# Reading a nanobody interface with a HicB family antitoxin

The starting design is a nanobody (VHH) that sits against a helical stretch of its target, a type II toxin-antitoxin system HicB family antitoxin from Labrys, or possibly one domain of it. All structures and binding effects here are computed, and only experiments could confirm them.

Target sequence: MTHYVALIAGQNGAYDVVFPDCPGCVAHGRTIDEAHRRASAELSRWLRDQDASHIIRPVARSQATLLANLDFADAVADGALMMSVGAGAMQDPAAHQPSMR

Starting binder: QVQLVESGGGLVQAGGSLRLSCAASGSNINISVFGWYRQAPGKQRDFLAVILNNGRSFYADSVKGRFTISRDNAKNTAYLQMNSLKVEDTAVYYCAALVRGGGPTTYWGQGTQVTVSS

The predicted pose of the binder on its target:
């Protein structure tokens, strides 16, 4: 599956995710784990929309390449996490968690 | 205003070593990130390394294992130790720093020439 590097930033129950290579692909969560799971799902949706519109998927830059931009390095210095996120990696039933009722 | 002063450049034989320094001038400055870059004539500027205020560092693949970035926060100075130098390392080396205070601002040094002779 295609992987893109994400920046996850926030604290105290409010975390935001952006993908530097996928403009407009954003997610949020109340924990880092929730934000990461939602980011994987949103990336999958975002890439499907690109494909459906016949837009070539952006090149996935490495963490090192992104950190050449000091604004991204500054975000990491301020506590942001930089991690690789795979599209469609969250295909288990928990990603569509049915109601317990 | 922050000024970055690079030093330590010069002429060195292949296989040799140099240590570059980048001193930031200014009182009460908060430098979030230092970075080192280089530019050979007729080429795009290349990224080499960054070091965060907590000491974490990241390197371009082309210099991993040969170059080491470090910083001394008390002196507001970054260093680039360059070992096993090759002729292709010949370039102008630039220091950059992202400084916080009212809003993040990136400053660049004027560059220092490094020439590696065979």
């Amino acid at each position: 599956m295609t992987h893109y590097v994400a920046l996850i930033a926030g604290q105290n129950g409010a975390y935001d995710v952006v993908f530097p290579d996928c403009p407009g692909c954003v997610a949020h969560g109340r924990t880092i784990d929730e934000a990461h799971r939602r980011a994987s799902a949103e990336l999958s949706r975002w890439l499907r929309d690109q494909d459906a519109s016949h837009i070539i998927r952006p090149v996935a830059r490495s963490q090192a390449t992104l950190l050449a931009n000091l604004d991204f390095a500054d975000a990491v210095a301020d506590g942001a996490l930089m991690m690789s996120v795979g599209a469609g990696a969250m295909q288990d039933p928990a990603a569509h968690q049915p109601s317990m009722r | 205003q922050v000024q970055l002063v690079e030093s330590g450049g010069g002429l060195v034989q292949a296989g040799g070593s140099l240590r570059l320094s980048c001193a930031a001038s200014g009182s009460n400055i908060n430098i979030s990130v230092f970075g080192w870059y280089r530019q050979a004539p007729g080429k795009q500027r290349d990224f080499l390394a960054v070091i965060l205020n907590n000491g974490r560092s990241f390197y371009a693949d082309s210099v991993k294992g040969r170059f080491t970035i470090s910083r001394d926060n008390a002196k507001n100075t970054a260093y680039l130790q360059m070992n096993s130098l090759k002729v292709e390392d010949t370039a102008v080396y630039y220091c950059a720093a992202l400084v916080r205070g009212g809003g993040p601002t990136t400053y660049w040094g004027q560059g220092t020439q490094v020439t590696v002779s065979s």

Numbering runs sequentially along each chain, not by an antibody scheme. In the binder's CDR1, S32 hydrogen-bonds to target D74, and V33 rests on target A73 and D74. Framework Y37 hydrogen-bonds to the backbone of target A68, while F47 lies against target A64 and A68. In CDR2, L52 covers target A73, V76 and A77, and F58 meets target L67. In CDR3, L98 touches target L70 and D74, and R100 forms salt bridges with target D74 and D78.

Every change is made in the binder, on the best design so far, called the template.

## 1. G101Q

Q: G101 in CDR3 has no steady contact with the target. Is G101Q predicted to undermine what the template does well?

A: No, it builds on it and becomes the template. Q101 makes no lasting contact either, so the contacts do not explain the gain.

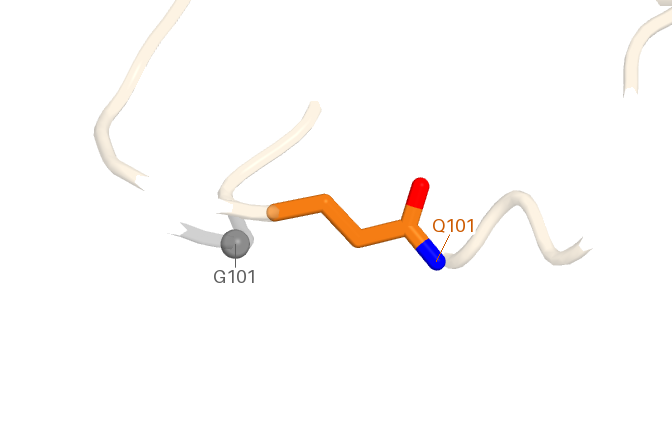
G101Q, with no target residue close enough to draw; close-ups show old side chains in gray, new ones in orange and target residues in blue. Each close-up shows one of several predicted models, with close polar atoms joined by dashes; the text follows the consensus of the predictions, so the two can differ.

## 2. L52Y

Q: L52 in CDR2 lies against target A73 and A77. Should we expect L52Y to bind worse than the template?

A: Yes, far worse, and no reliable pose emerges. Alanines let a partner approach the helix closely, probably leaving too little room for tyrosine's ring.

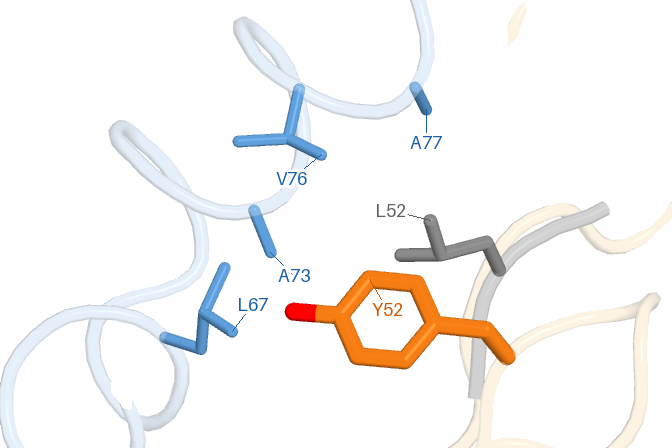
L52Y with target L67, A73, V76 and A77.

## 3. I29L+R100K

Q: I29 in CDR1 has no steady target contact, while R100 pairs with target D74 and D78 and hydrogen-bonds to the D74 backbone. If our budget covers only improvements, does I29L+R100K qualify?

A: It qualifies: predicted binding goes up, and this mutant becomes the template. L29 makes no steady contact. K100 keeps the salt bridges and rests against target D74, without the backbone hydrogen bond. Since the changes arrive together, neither can take the credit.

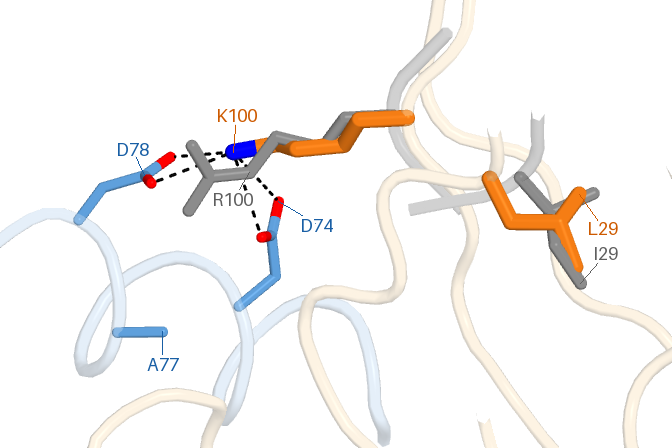
I29L+R100K with target D74, A77 and D78.

## 4. S57A+K100R

Q: S57 in CDR2 has no lasting target contact, and K100 pairs with target D74 and D78. Does S57A+K100R weaken the template's predicted hold?

A: No, it keeps pace, and the template stays. A57 forms no steady contact, while R100 retains the salt bridges and leans on target D78. Either positive side chain seems to suit these aspartates.

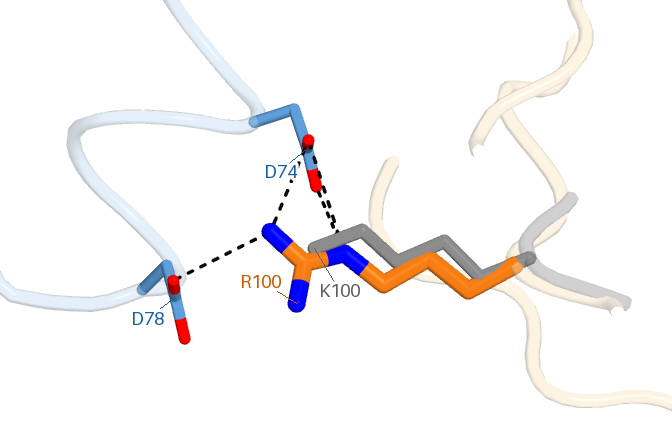
K100R with target D74 and D78.

## 5. L98R

Q: L98 in CDR3 sits on target L70 and D74. In deciding what to keep, should we expect weaker binding from L98R?

A: Yes, weaker than the template. R98 gains salt bridges with target D71 and D74 but leaves L70. Binder V33 also loses target L70, and binder L52 loses target A73. The new charge pairs apparently cannot repay the lost nonpolar packing.

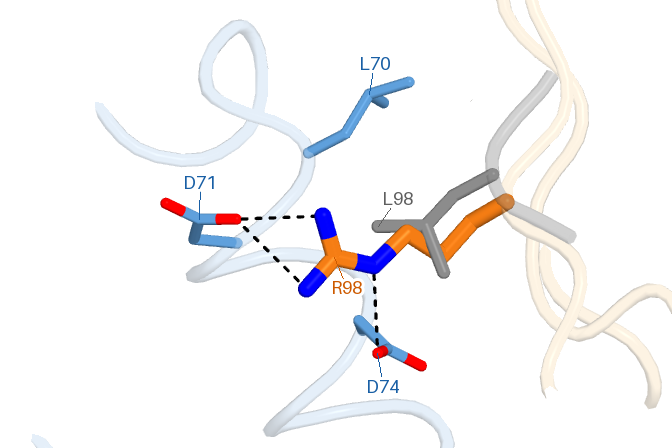
L98R with target L70, D71 and D74.

## 6. K100D

Q: K100 forms salt bridges with target D74 and D78. Does K100D earn a place in a budget reserved for improvements?

A: It doesn't; predicted binding falls sharply, with no dependable pose. A negative side chain facing these aspartates probably turns attraction into repulsion.

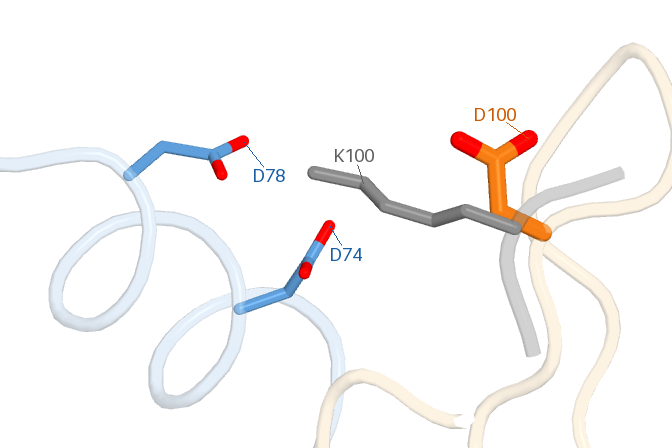
K100D with target D74 and D78.

## 7. R56K+F58I

Q: In CDR2, R56 only grazes target V76, and F58 rests on target L67. Is R56K+F58I predicted to undermine the template?

A: Yes, severely, and the binder cannot be placed with confidence. Both side chains become smaller, but this mutant alone cannot tell us which change matters.

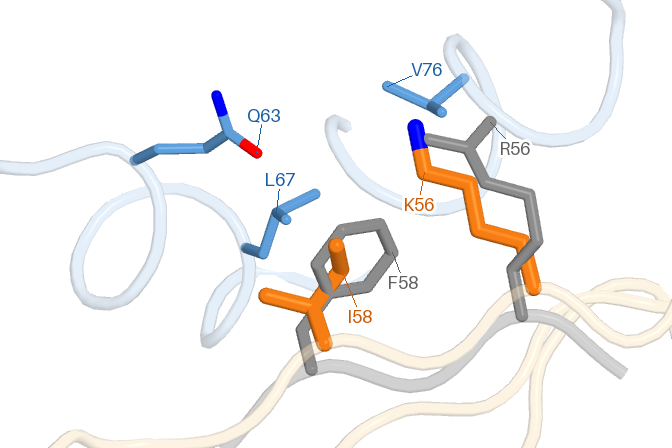
R56K+F58I with target Q63, L67 and V76.

## 8. F58I

Q: Should F58I alone, replacing the ring that meets target L67, bind worse in the model?

A: Yes, far worse, again without a reliable pose. F58I is enough to produce such a loss, leaving the effect of R56K unknown. Isoleucine is hydrophobic too, so phenylalanine's reach and flat face probably matter.

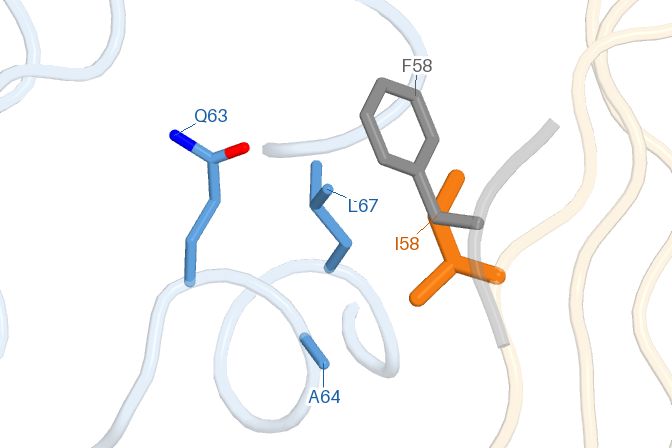
F58I with target Q63, A64 and L67.

## 9. N54D

Q: N54 in CDR2 makes no steady target contact. Does N54D qualify as an improvement?

A: It qualifies: predicted binding rises, and this is the new template. D54 has no steady contact itself, but binder R56 now hydrogen-bonds to the backbone of target V76. The aspartate may help position that arginine or its loop.

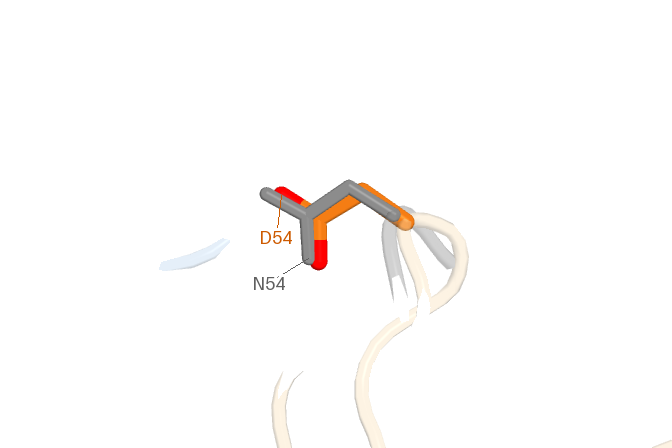
N54D, with no target residue near enough to draw.

## 10. V33Y

Q: V33 in CDR1 now nestles against target L70 and A73. Does V33Y undermine the template's predicted binding?

A: Yes, heavily, and no trustworthy pose remains. Tyrosine is probably too bulky for a space that valine fills.

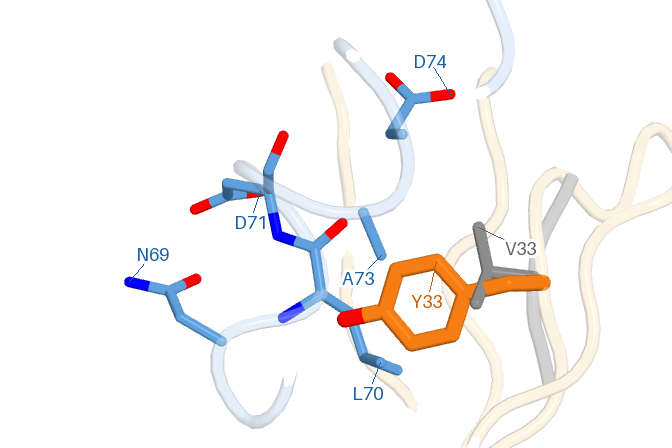
V33Y laid onto the template's pose, with target N69, L70, D71, A73 and D74.

## 11. L52S

Q: L52 covers target A73, V76 and A77. Should we expect L52S to bind worse than the template?

A: Yes, much worse, with no convincing placement. Small, polar serine likely leaves this nonpolar patch uncovered. Together with L52Y, this suggests the position needs a medium-sized hydrophobic side chain.

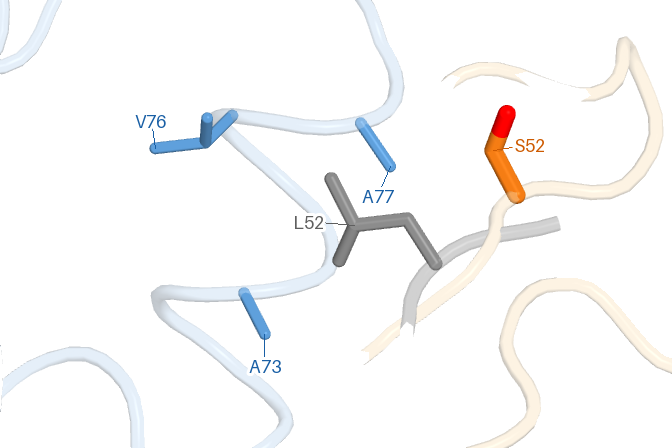
L52S with target A73, V76 and A77.

## 12. L98V

Q: L98 touches target L70 and D74. Is L98V worth a share of our budget for improvements?

A: It isn't; predicted binding is flat, so the template stays. V98 touches the same target residues, suggesting that a smaller aliphatic side chain can do the same job.

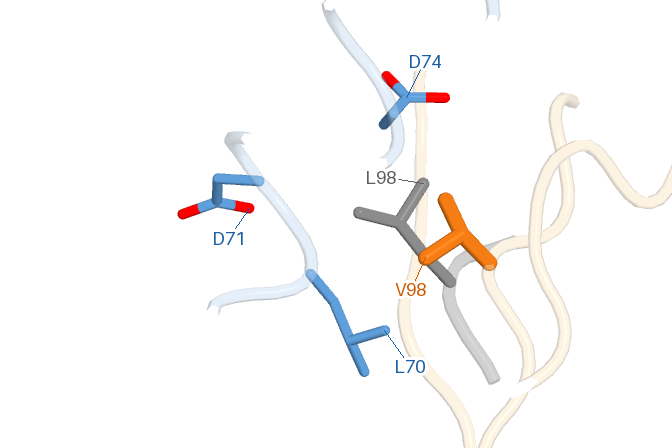
L98V with target L70, D71 and D74.

## 13. V33T+K100V

Q: V33 rests on target L70 and A73, and K100 pairs with target D74 and D78. Is V33T+K100V predicted to undermine those strengths?

A: Yes, badly, and the pose becomes uncertain. Threonine brings a hydroxyl to a nonpolar contact, while valine removes the positive charge. Either or both could be responsible.

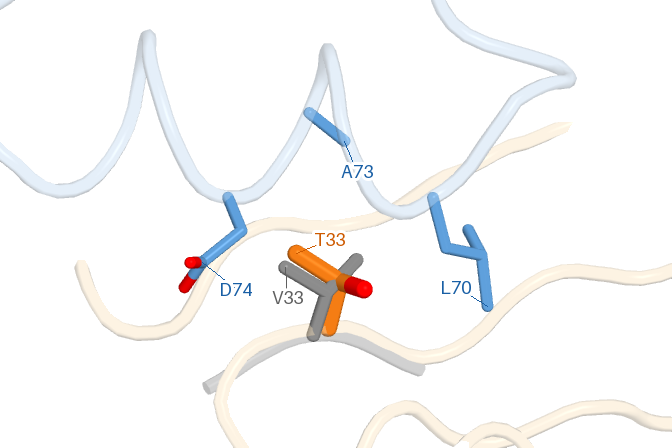
V33T with target L70, A73 and D74.

## 14. L98H

Q: L98 lies against target L70 and D74. Would L98H be expected to bind worse than the template?

A: Yes, worse, although H98 keeps those contacts and adds a hydrogen bond to target D71. The contacts alone do not explain the drop. As with arginine, a more polar side chain may be a poorer neighbor for target L70.

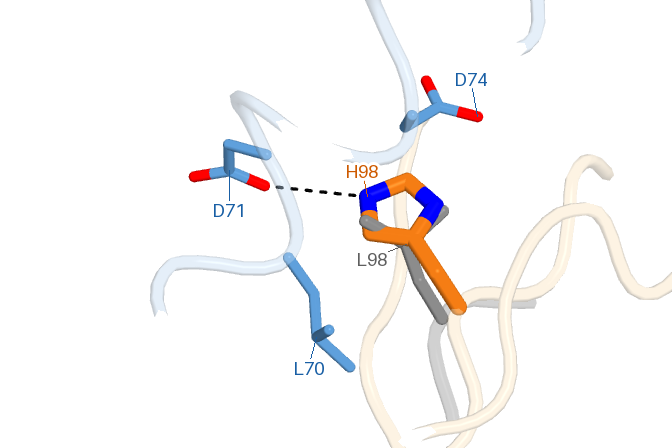
L98H with target L70, D71 and D74.

## 15. A96L

Q: A96 at the base of CDR3 just brushes target L70. Does A96L qualify for our budget?

A: It doesn't; predicted binding plunges, and no reliable pose is found. Leucine may crowd target L70 or disturb the binder's own packing.

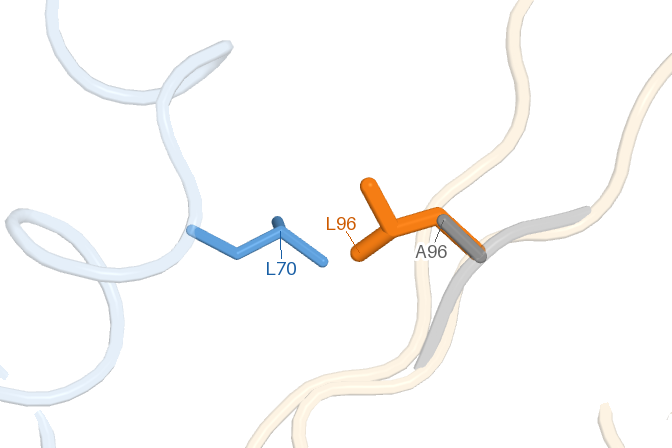
A96L laid onto the template's pose, with target L70.

## 16. S57A

Q: S57 has no steady target contact. Is S57A alone predicted to undermine the template?

A: No, it keeps pace, and the template is retained. A57 has no lasting contact either, so the serine hydroxyl appears dispensable.

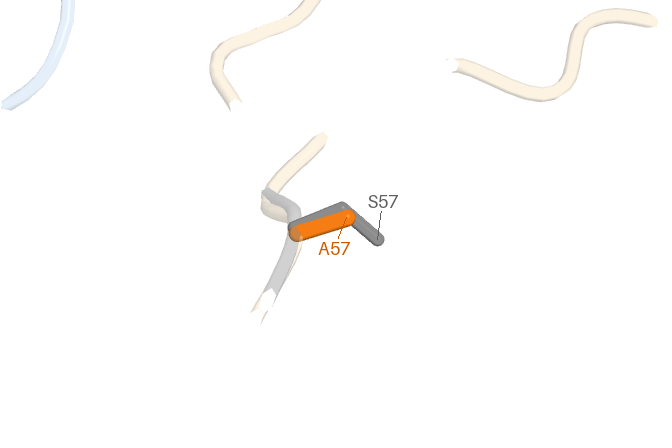
S57A, with no target residue close enough to show.

## 17. V33E

Q: V33 sits against target L70 and A73. Should we expect weaker binding from V33E?

A: Yes, far weaker, with no dependable pose. Glutamate probably buries a charge against nonpolar residues, close to the like-charged target D74.

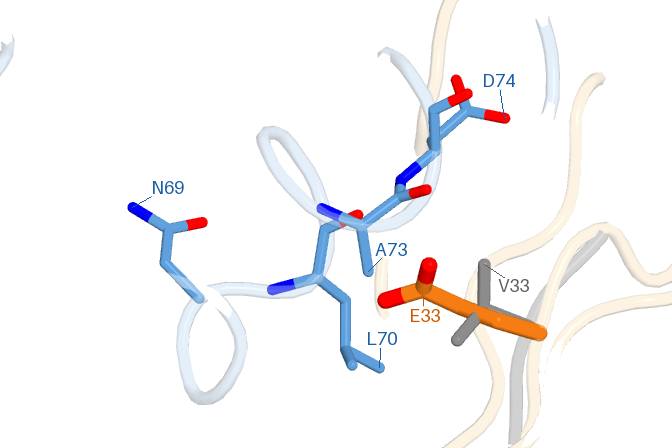
V33E laid onto the template's pose, with target N69, L70, A73 and D74.

## 18. K100P

Q: K100 rests on target D74 and pairs with D74 and D78. Does K100P qualify as an improvement?

A: It doesn't; predicted binding drops steeply. P100 only skims target D74, and the salt bridges are gone. The missing charge is a likely cause, and proline may also distort the loop.

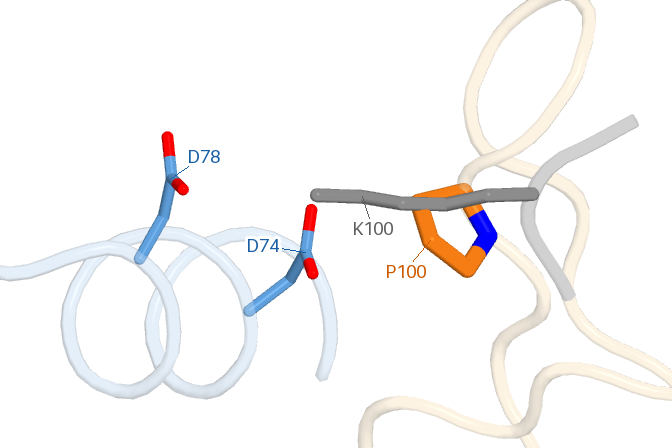
K100P with target D74 and D78.

## The best design and what the target wants

The best design is mutant 9, carrying I29L+N54D+R100K+G101Q. It is predicted to bind far better than the start, with moderate confidence in the modelled interface.

Final binder: QVQLVESGGGLVQAGGSLRLSCAASGSNLNISVFGWYRQAPGKQRDFLAVILNDGRSFYADSVKGRFTISRDNAKNTAYLQMNSLKVEDTAVYYCAALVKQGGPTTYWGQGTQVTVSS

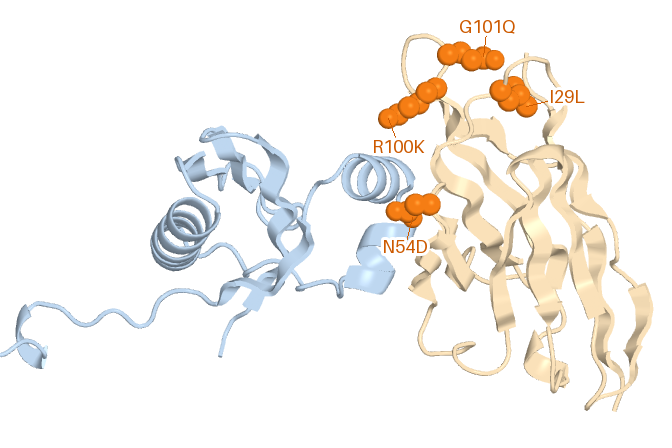
The whole final complex, with the target pale blue, the binder pale orange and side chains that differ from the start as orange spheres.

The predictions favor closely fitted nonpolar side chains along the target's helical face: binder V33 against target L70 and A73, binder L52 over target A73, V76 and A77, and aromatic binder F58 on target L67. Binder position 98 suits leucine or valine beside target L70, and position 96 does better with alanine than leucine.

They also favor a positive residue, lysine or arginine, at binder position 100, facing target D74 and D78. Binder D54 appears to help indirectly, perhaps through R56's hydrogen bond to the target V76 backbone. Binder S32, Y37 and F47 remain in contact but are untested.

The changes to avoid, by these predictions, are bulk at binder positions 33, 52 and 96, serine at 52, isoleucine at 58, negative charge at 33 or 100, and proline at 100. At 98, gaining a salt bridge or hydrogen bond does not make up for giving up an aliphatic side chain.